# Fitting a minibinder to an aromatic patch on an ABC transporter ATPase

How do you cover a surface that mixes bulky, oily side chains with charged ones? Phenylalanines and leucines call for close nonpolar packing, while nearby glutamates need water or a polar partner. That is the problem at this site on the ATPase component of an ABC-type multidrug transport system from Dictyoglomus thermophilum. Every structure and outcome you will see is computed rather than measured.

Here is the target: MEYFTARENLFFFSQLYGISLKEARKKIEFYIKEFSLSGRAESLLNTLSTGEKQRLQLIGGLINDPKVLFLEEPIVGLDVGSARLIRNYMKEWIKDGNRTVILTTHYLS

And here is our 63-residue starting minibinder: MPLYLIRVRVELPRDGRRLVITLGPTVRSQAEIDQIVANLRRTAEGMADGPVRITVSKPRRIL

Computed backbone of the complex, before any changes:
Amino acid sequence: MEYFTARENLFFFSQLYGISLKEARKKIEFYIKEFSLSGRAESLLNTLSTGEKQRLQLIGGLINDPKVLFLEEPIVGLDVGSARLIRNYMKEWIKDGNRTVILTTHYLS
Amino acid sequence: MPLYLIRVRVELPRDGRRLVITLGPTVRSQAEIDQIVANLRRTAEGMADGPVRITVSKPRRIL
């Protein structure tokens, strides 16, 4: 049983609405750097830590510029650094006043 | 104020790779879902020369 890499997962997310390859690549590189995943981009999804998976999930939700961001268990089981990174980014993201974060725990979504 | 999720599973059976994308929190029209599936199929076909299987779950209410 094989998995896609982290970068391949983000590419699928970027293509939900069919943006160009150039635009997708630009967004993926930006978010990978922003969320400190540059060294893990080519790793298989199943090899990522919980904190790395949560950051990847956040990027997947952000990449198509939503008004509403849905997060499952965004900080449960994370180390202090990962939790701080996610919390700080979400705080900045909602400052525009037109964006909403919905948080769930332990739901299968 | 009900919220809904659907799961879209993309599988490449010949090479054994798969992924799941969760969409929400609102119900999407069938036309939107069809377009998303078409976009994902095109993406998967560019990555492998095998059959591509895409399945979409029924909407699941979460609130």

At the start, the binder's second strand and helix cover target F4, F12 and L16. Binder L5 and I62 meet target F70, while binder R7 and R17 form salt bridges with target E72 and E8, respectively. All mutations are in the binder, and we compare each variant with the current lead, the best design so far.

## D15->E and L23->N

If D15->E and L23->N are made, the binder is predicted to bind worse. Loop position 15 loses its faint touch on target E2. On the second strand, N23 reaches target F13 as well as L16, but placing an amide against oily groups may be costly. The pose also shifts, so the cause is uncertain. We keep the starting design.

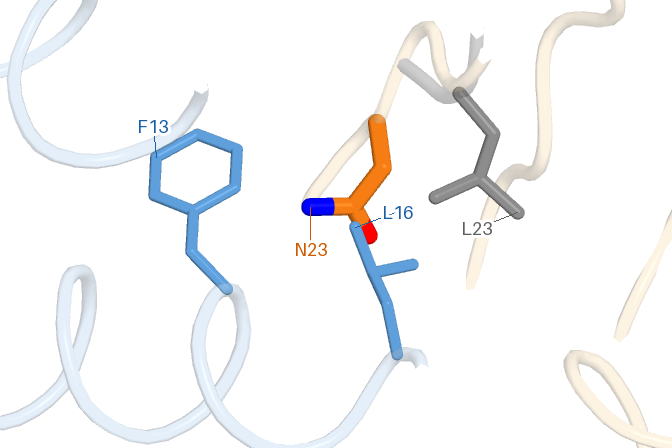
L23->N near target F13 and L16, with the old binder laid onto the new pose; in the close-ups, old side chains are gray, new ones orange and target residues blue. Only one of the repeated predictions is pictured each time, with dashes for its possible hydrogen bonds; the text follows the consensus of the predictions, so the two can differ.

## R18->S, L40->R and T43->D

Summary for R18->S, L40->R and T43->D: a large predicted setback. No reliable pose emerges. Binder R18 had rested on target M1, while helix residues L40 and T43 flanked target F12. Burying charges there is a plausible penalty, though we cannot separate the mutations.

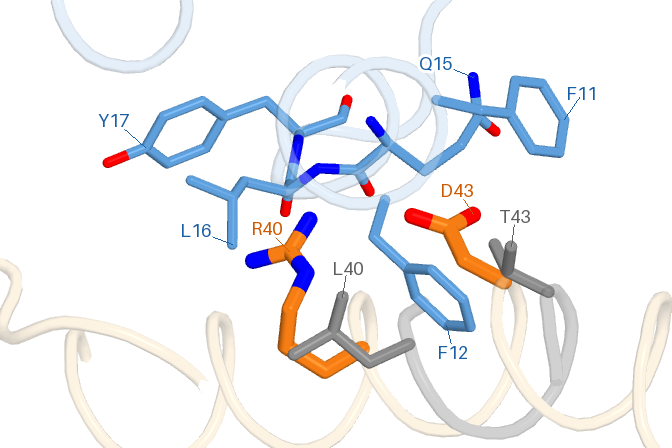
T43->D and L40->R near target F11, F12, Q15, L16 and Y17, with the variant laid onto the earlier pose.

## I36->A

Put simply, I36->A is predicted to make this binder stick much more tightly. In the helix, isoleucine lay against target Y17; alanine meets target L16 instead. The pose shifts, bringing binder I21 onto target F4 and N9, while binder R17 gives up its salt bridge with target E8. Perhaps the smaller side chain lets the binder settle more comfortably. This becomes the current lead.

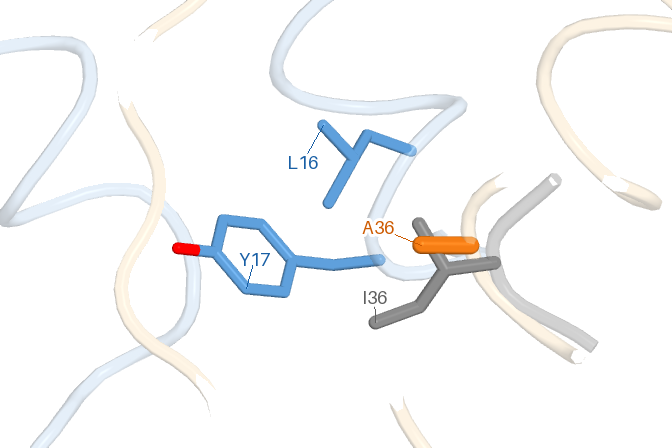
I36->A beside target L16 and Y17.

## R17->M, L23->F and R60->E

With R17->M, L23->F and R60->E, we expect much worse binding. Neither residue at 17 holds a contact, and F23 meets the same target F12, F13 and L16 as leucine. On the fourth strand, however, R60 had paired with target E72. Glutamate loses that salt bridge and may repel its former partner. The lead stands.

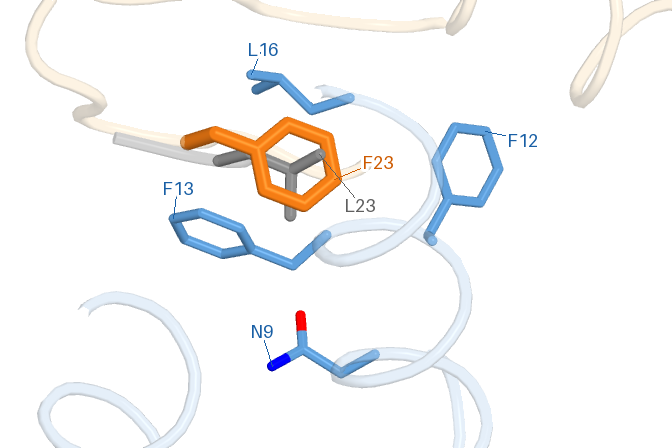
L23->F among target N9, F12, F13 and L16.

## L12->F, L23->I and I62->V

Summary for L12->F, L23->I and I62->V: another large setback in the prediction. Binder F12 still meets target F4, and V62 still meets target F70. I23 keeps target F12 and F13 but loses L16, and binder T43 slips off target F11. Shape may matter even among oily residues, although these modest changes hardly explain the size of the drop.

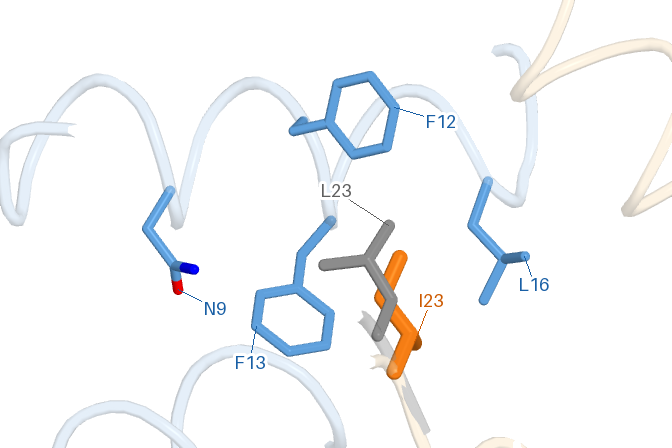
L23->I among target N9, F12, F13 and L16.

## P25->V

P25->V leaves this binder sticking much less tightly in the model. Both residues touch target L16 from their loop, though binder A36 now loses it and binder A44 gains target F12. Proline's ring restricts the backbone, so we might infer that it holds this loop in a useful shape.

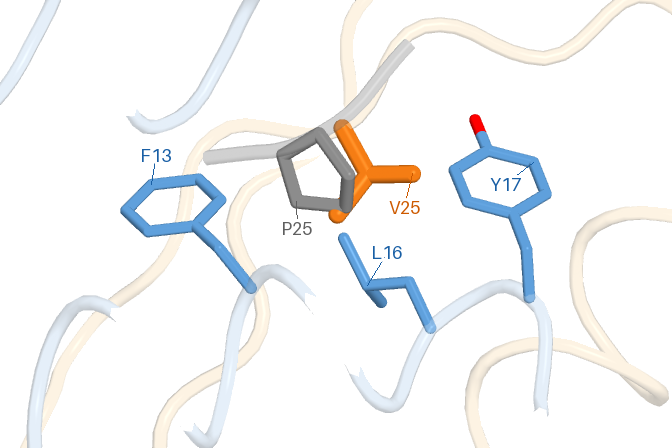
P25->V near target F13, L16 and Y17.

## T43->I and R60->Y

If we make T43->I and R60->Y, predicted binding is far worse. The model finds no dependable arrangement. T43 had fitted against target F11, F12 and Q15, where isoleucine adds bulk and removes a hydroxyl. Tyrosine cannot reproduce R60's salt bridge with target E72. Either mutation could be responsible.

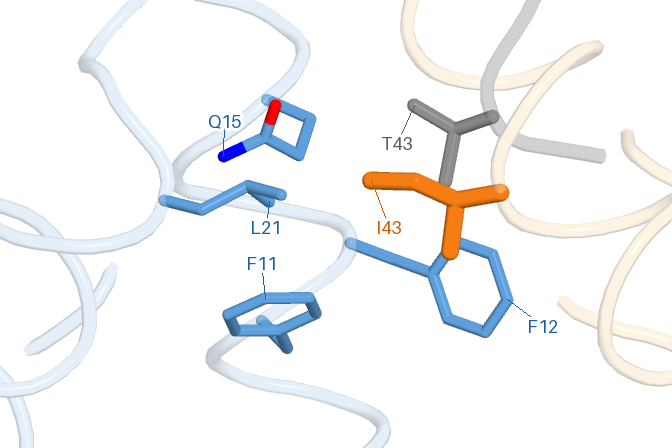
T43->I near target F11, F12, Q15 and L21.

## G24->A and I62->V

Summary for G24->A and I62->V: a predicted improvement. Loop position 24 still only grazes target F13, V62 keeps target F70, and binder T26 now reaches F70 too. Alanine may steady the loop. Notice that I62->V also appeared in a losing variant, so its own effect is unresolved. Both mutations enter the lead.

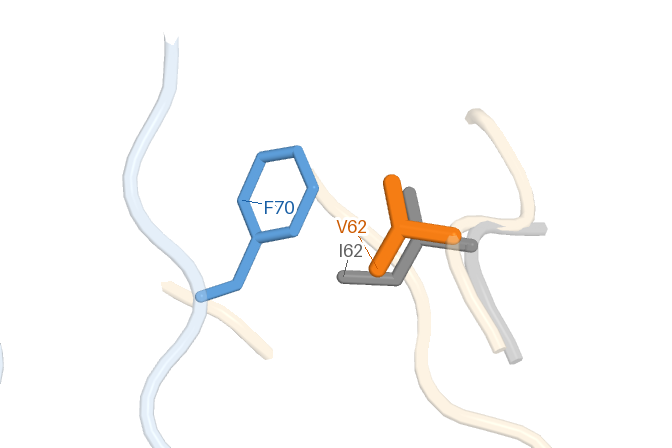
I62->V beside target F70.

## L19->A, I21->M and A44->G

Put simply, L19->A, I21->M and A44->G tighten the predicted grip. On the second strand, position 19 trades target E2 for Y3 and keeps F4. M21 retains target F4, N9 and F12 but releases L45. Helix position 44 only brushes target F12, before and after.

Elsewhere, the backbone of binder T26 gains a hydrogen bond to target Y17, while some contacts with target M1 and E2 disappear. Smaller residues and a flexible methionine may ease the fit around the aromatic rings. We carry all three forward, without crediting any one alone.

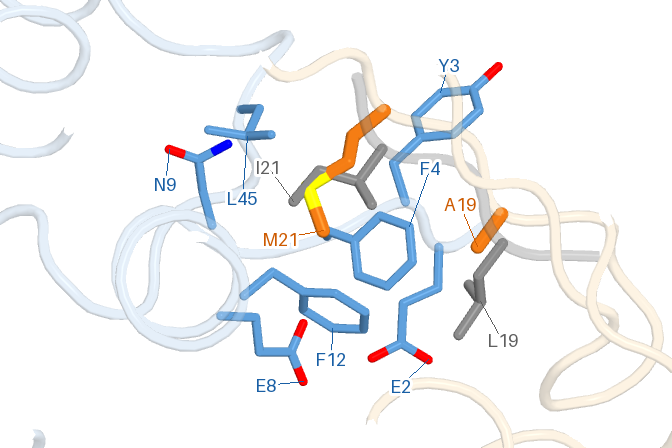
I21->M and L19->A near target E2, Y3, F4, E8, N9, F12 and L45.

## L12->M and L40->G

If L12->M and L40->G are made, we expect weaker binding. On the first strand, M12 keeps target F4 and adds F12. But G40 scarcely reaches target F12 and L16, which leucine covered, and binder A36 also loses L16. Lost packing and a floppier helix may outweigh the gains. The lead is unchanged.

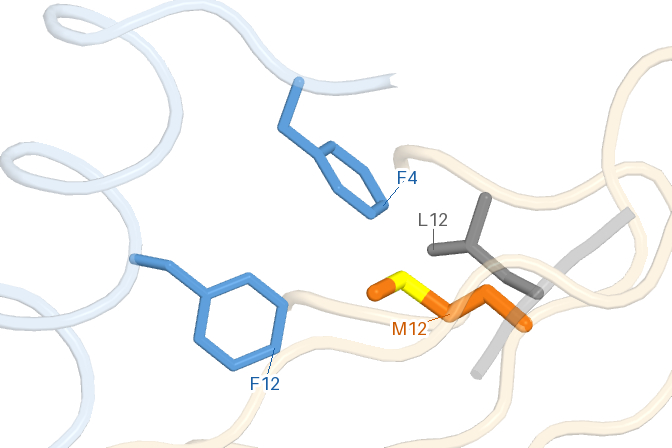
L12->M beside target F4 and F12.

## A36->R

Summary for A36->R: a large computed setback. Arginine keeps target L16 and reaches Y17, yet hydrogen bonds vanish between binder T26 and target Y17, and between binder N39 and the backbone of target Q15. Both isoleucine and arginine touch Y17 from here, and both fare much worse than alanine, suggesting that space is limited.

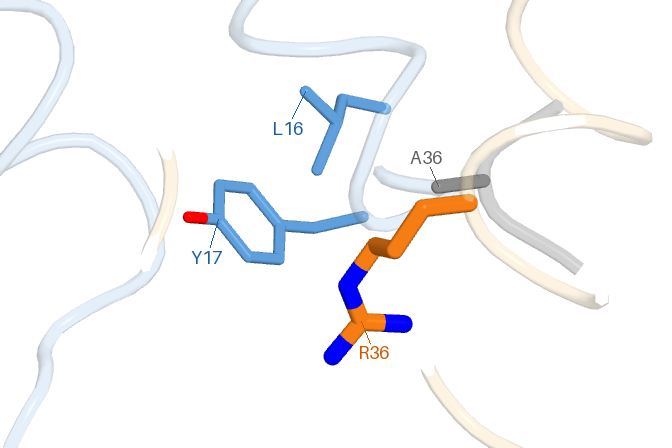
A36->R beside target L16 and Y17.

## R14->D, L23->T and L40->I

With R14->D, L23->T and L40->I, this binder is expected to stick far less tightly. No trustworthy pose is found. R14, on the first strand, had bonded to the backbone of target Y3 and paired with target E8, which aspartate would likely repel. Replacing both leucines may also disturb the packing on target F12.

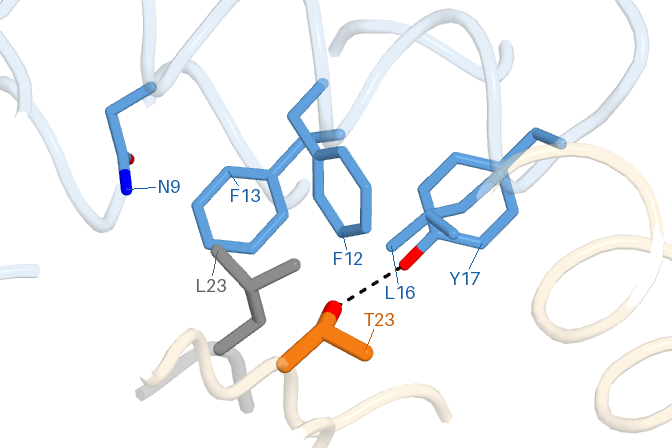
L23->T near target N9, F12, F13, L16 and Y17.

## R14->I and R17->A

If R14->I and R17->A are made, the model predicts worse binding. Position 17 is peripheral either way. I14 lies against target Y3 and F4, but arginine's hydrogen bond and salt bridge are gone. The new packing apparently does not repay that loss.

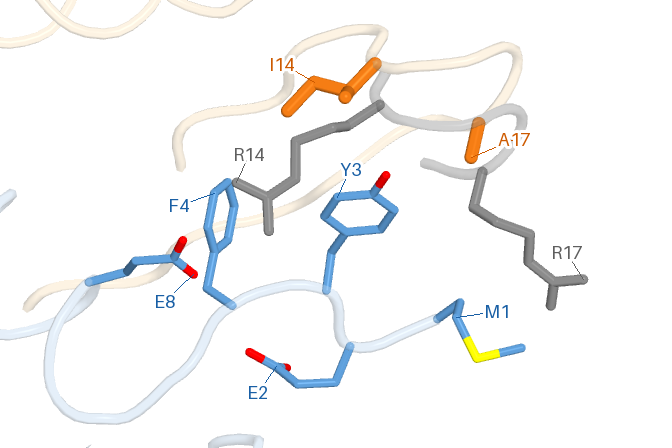
R14->I and R17->A near target M1, E2, Y3, F4 and E8.

## R14->F

Summary for R14->F: a large predicted setback. Here we see position 14 in isolation. Phenylalanine merely grazes target E8 and makes neither of arginine's polar bonds; binder T26 also loses its hydrogen bond to target Y17. This strengthens the case for a positive, hydrogen-bonding side chain here.

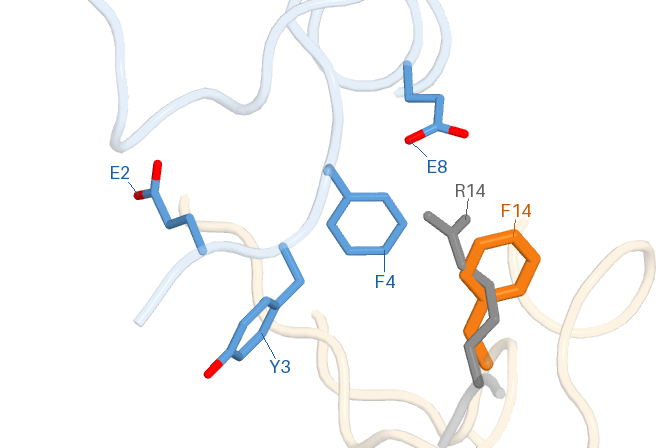
R14->F near target E2, Y3, F4 and E8.

## R28->Q

Put simply, R28->Q leaves the binder sticking about as before in the prediction. This loop arginine only skims target V68 in the current lead, and glutamine has no lasting contact. There seems little to lose or gain, and we keep R28.

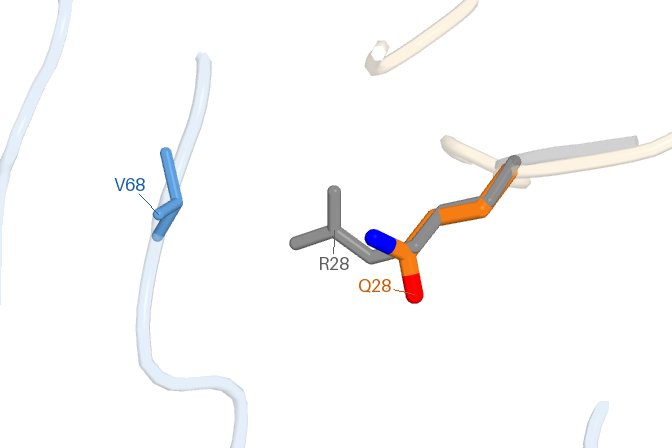
R28->Q near target V68.

## T43->Q, G44->M and L63->F

If we make T43->Q, G44->M and L63->F, binding is predicted to be much worse. Q43 keeps threonine's partners and adds a hydrogen bond to target Q15. M44 presses on target F12, and F63, like leucine, covers target V68 and I102. But binder N39 loses both its packing and its hydrogen bond with target L16. Extra bulk may be levering the helix out of place.

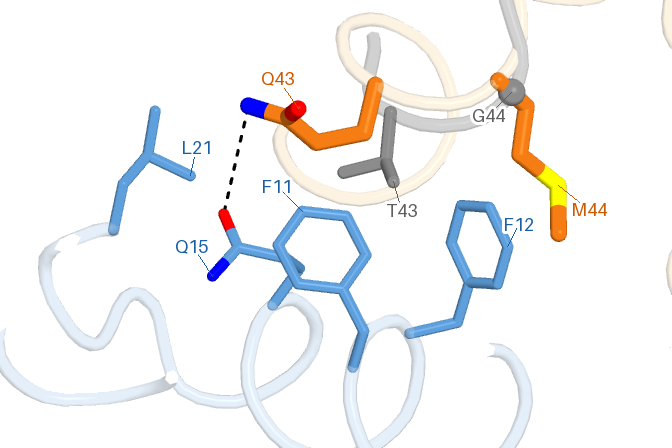
T43->Q and G44->M near target F11, F12, Q15 and L21.

## R18->W

Summary for R18->W: a neutral change in predicted binding. On the second strand, arginine just brushes target Y3, and tryptophan just brushes Y3 and M1. A large ring presumably offers little without a surface to bury it against. R18 stays.

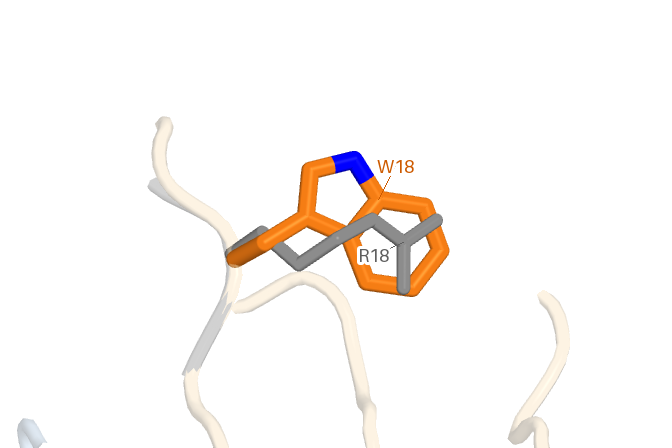
R18->W, with no target residue close enough to be drawn.

## L5->T, M21->Y and T26->A

Put simply, L5->T, M21->Y and T26->A greatly loosen the predicted grip. The model cannot place this variant with confidence. Threonine offers less oily surface where L5 met target F70, and rigid tyrosine may not fit where M21 lay against target F4, N9 and F12. T26 bonded through its backbone, which alanine retains, but we cannot clear any mutation individually.

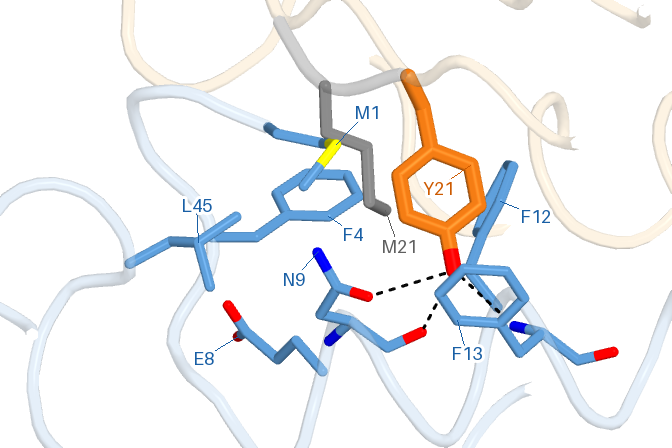
M21->Y near target M1, F4, E8, N9, F12, F13 and L45.

## D15->N, R17->K and L23->G

If D15->N, R17->K and L23->G are made, we expect far worse binding. Position 15 still has no stable partner, and K17 picks up target Y3. G23 abandons target F12 and hardly reaches F13. Neighbours move onto those rings, but binder T26 loses target Y17 and binder T43 loses target F11. Removing leucine's packing is a likely contributor. We keep the lead.

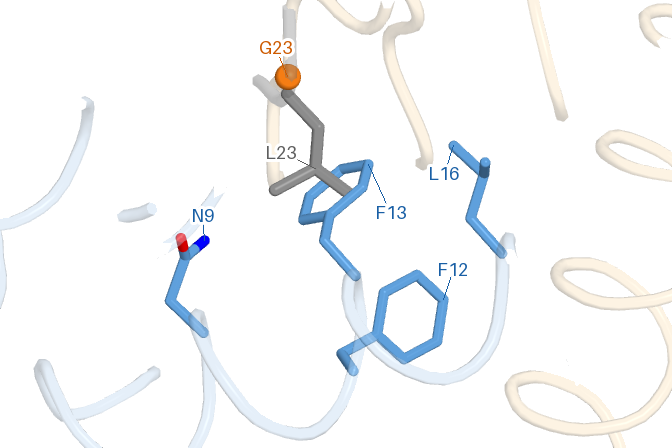
L23->G among target N9, F12, F13 and L16.

## The final design

The best design overall carries L19->A, I21->M, G24->A, I36->A, A44->G and I62->V. It is predicted to bind far better than the start, with a confidently modelled interface.

Here is its sequence: MPLYLIRVRVELPRDGRRAVMTLAPTVRSQAEIDQAVANLRRTGEGMADGPVRITVSKPRRVL

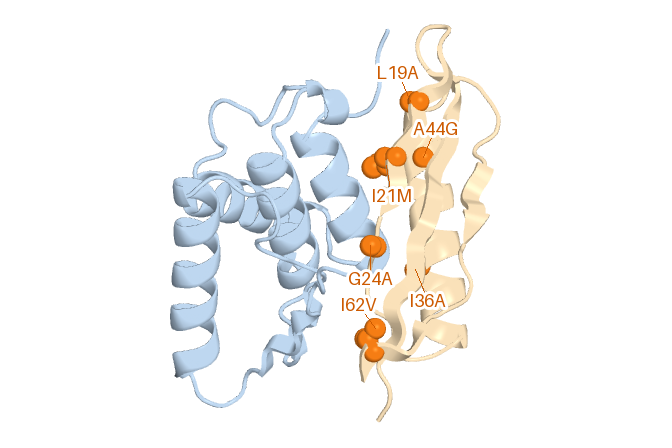
The final complex, with the target pale blue, the binder pale orange and side chains that differ from the start as orange spheres.

## What this target wants

The predictions favor a closely fitted nonpolar cover over target F4, F12, F13 and L16, supplied by binder L12, M21, L23 and L40. Every variant replacing L23 or L40 fares worse, although always alongside other mutations. Binder L5, V62 and L63 extend the cover over target F70, V68 and I102.

They also favor restraint: alanine at binder position 36, proline at 25 and, less certainly, compact residues at 19, 43 and 44. Around this core, the favored design pairs binder R14 with target E8 and binder R7 and R60 with target E72, while binder T26 and N39 add hydrogen bonds. Binder positions 18 and 28 tolerate the substitutions tried.

What the predictions discourage is crowding the helix face, putting charges against the aromatic patch, and removing the arginines that meet the target's glutamates. An added contact here is worth little if it displaces those around it.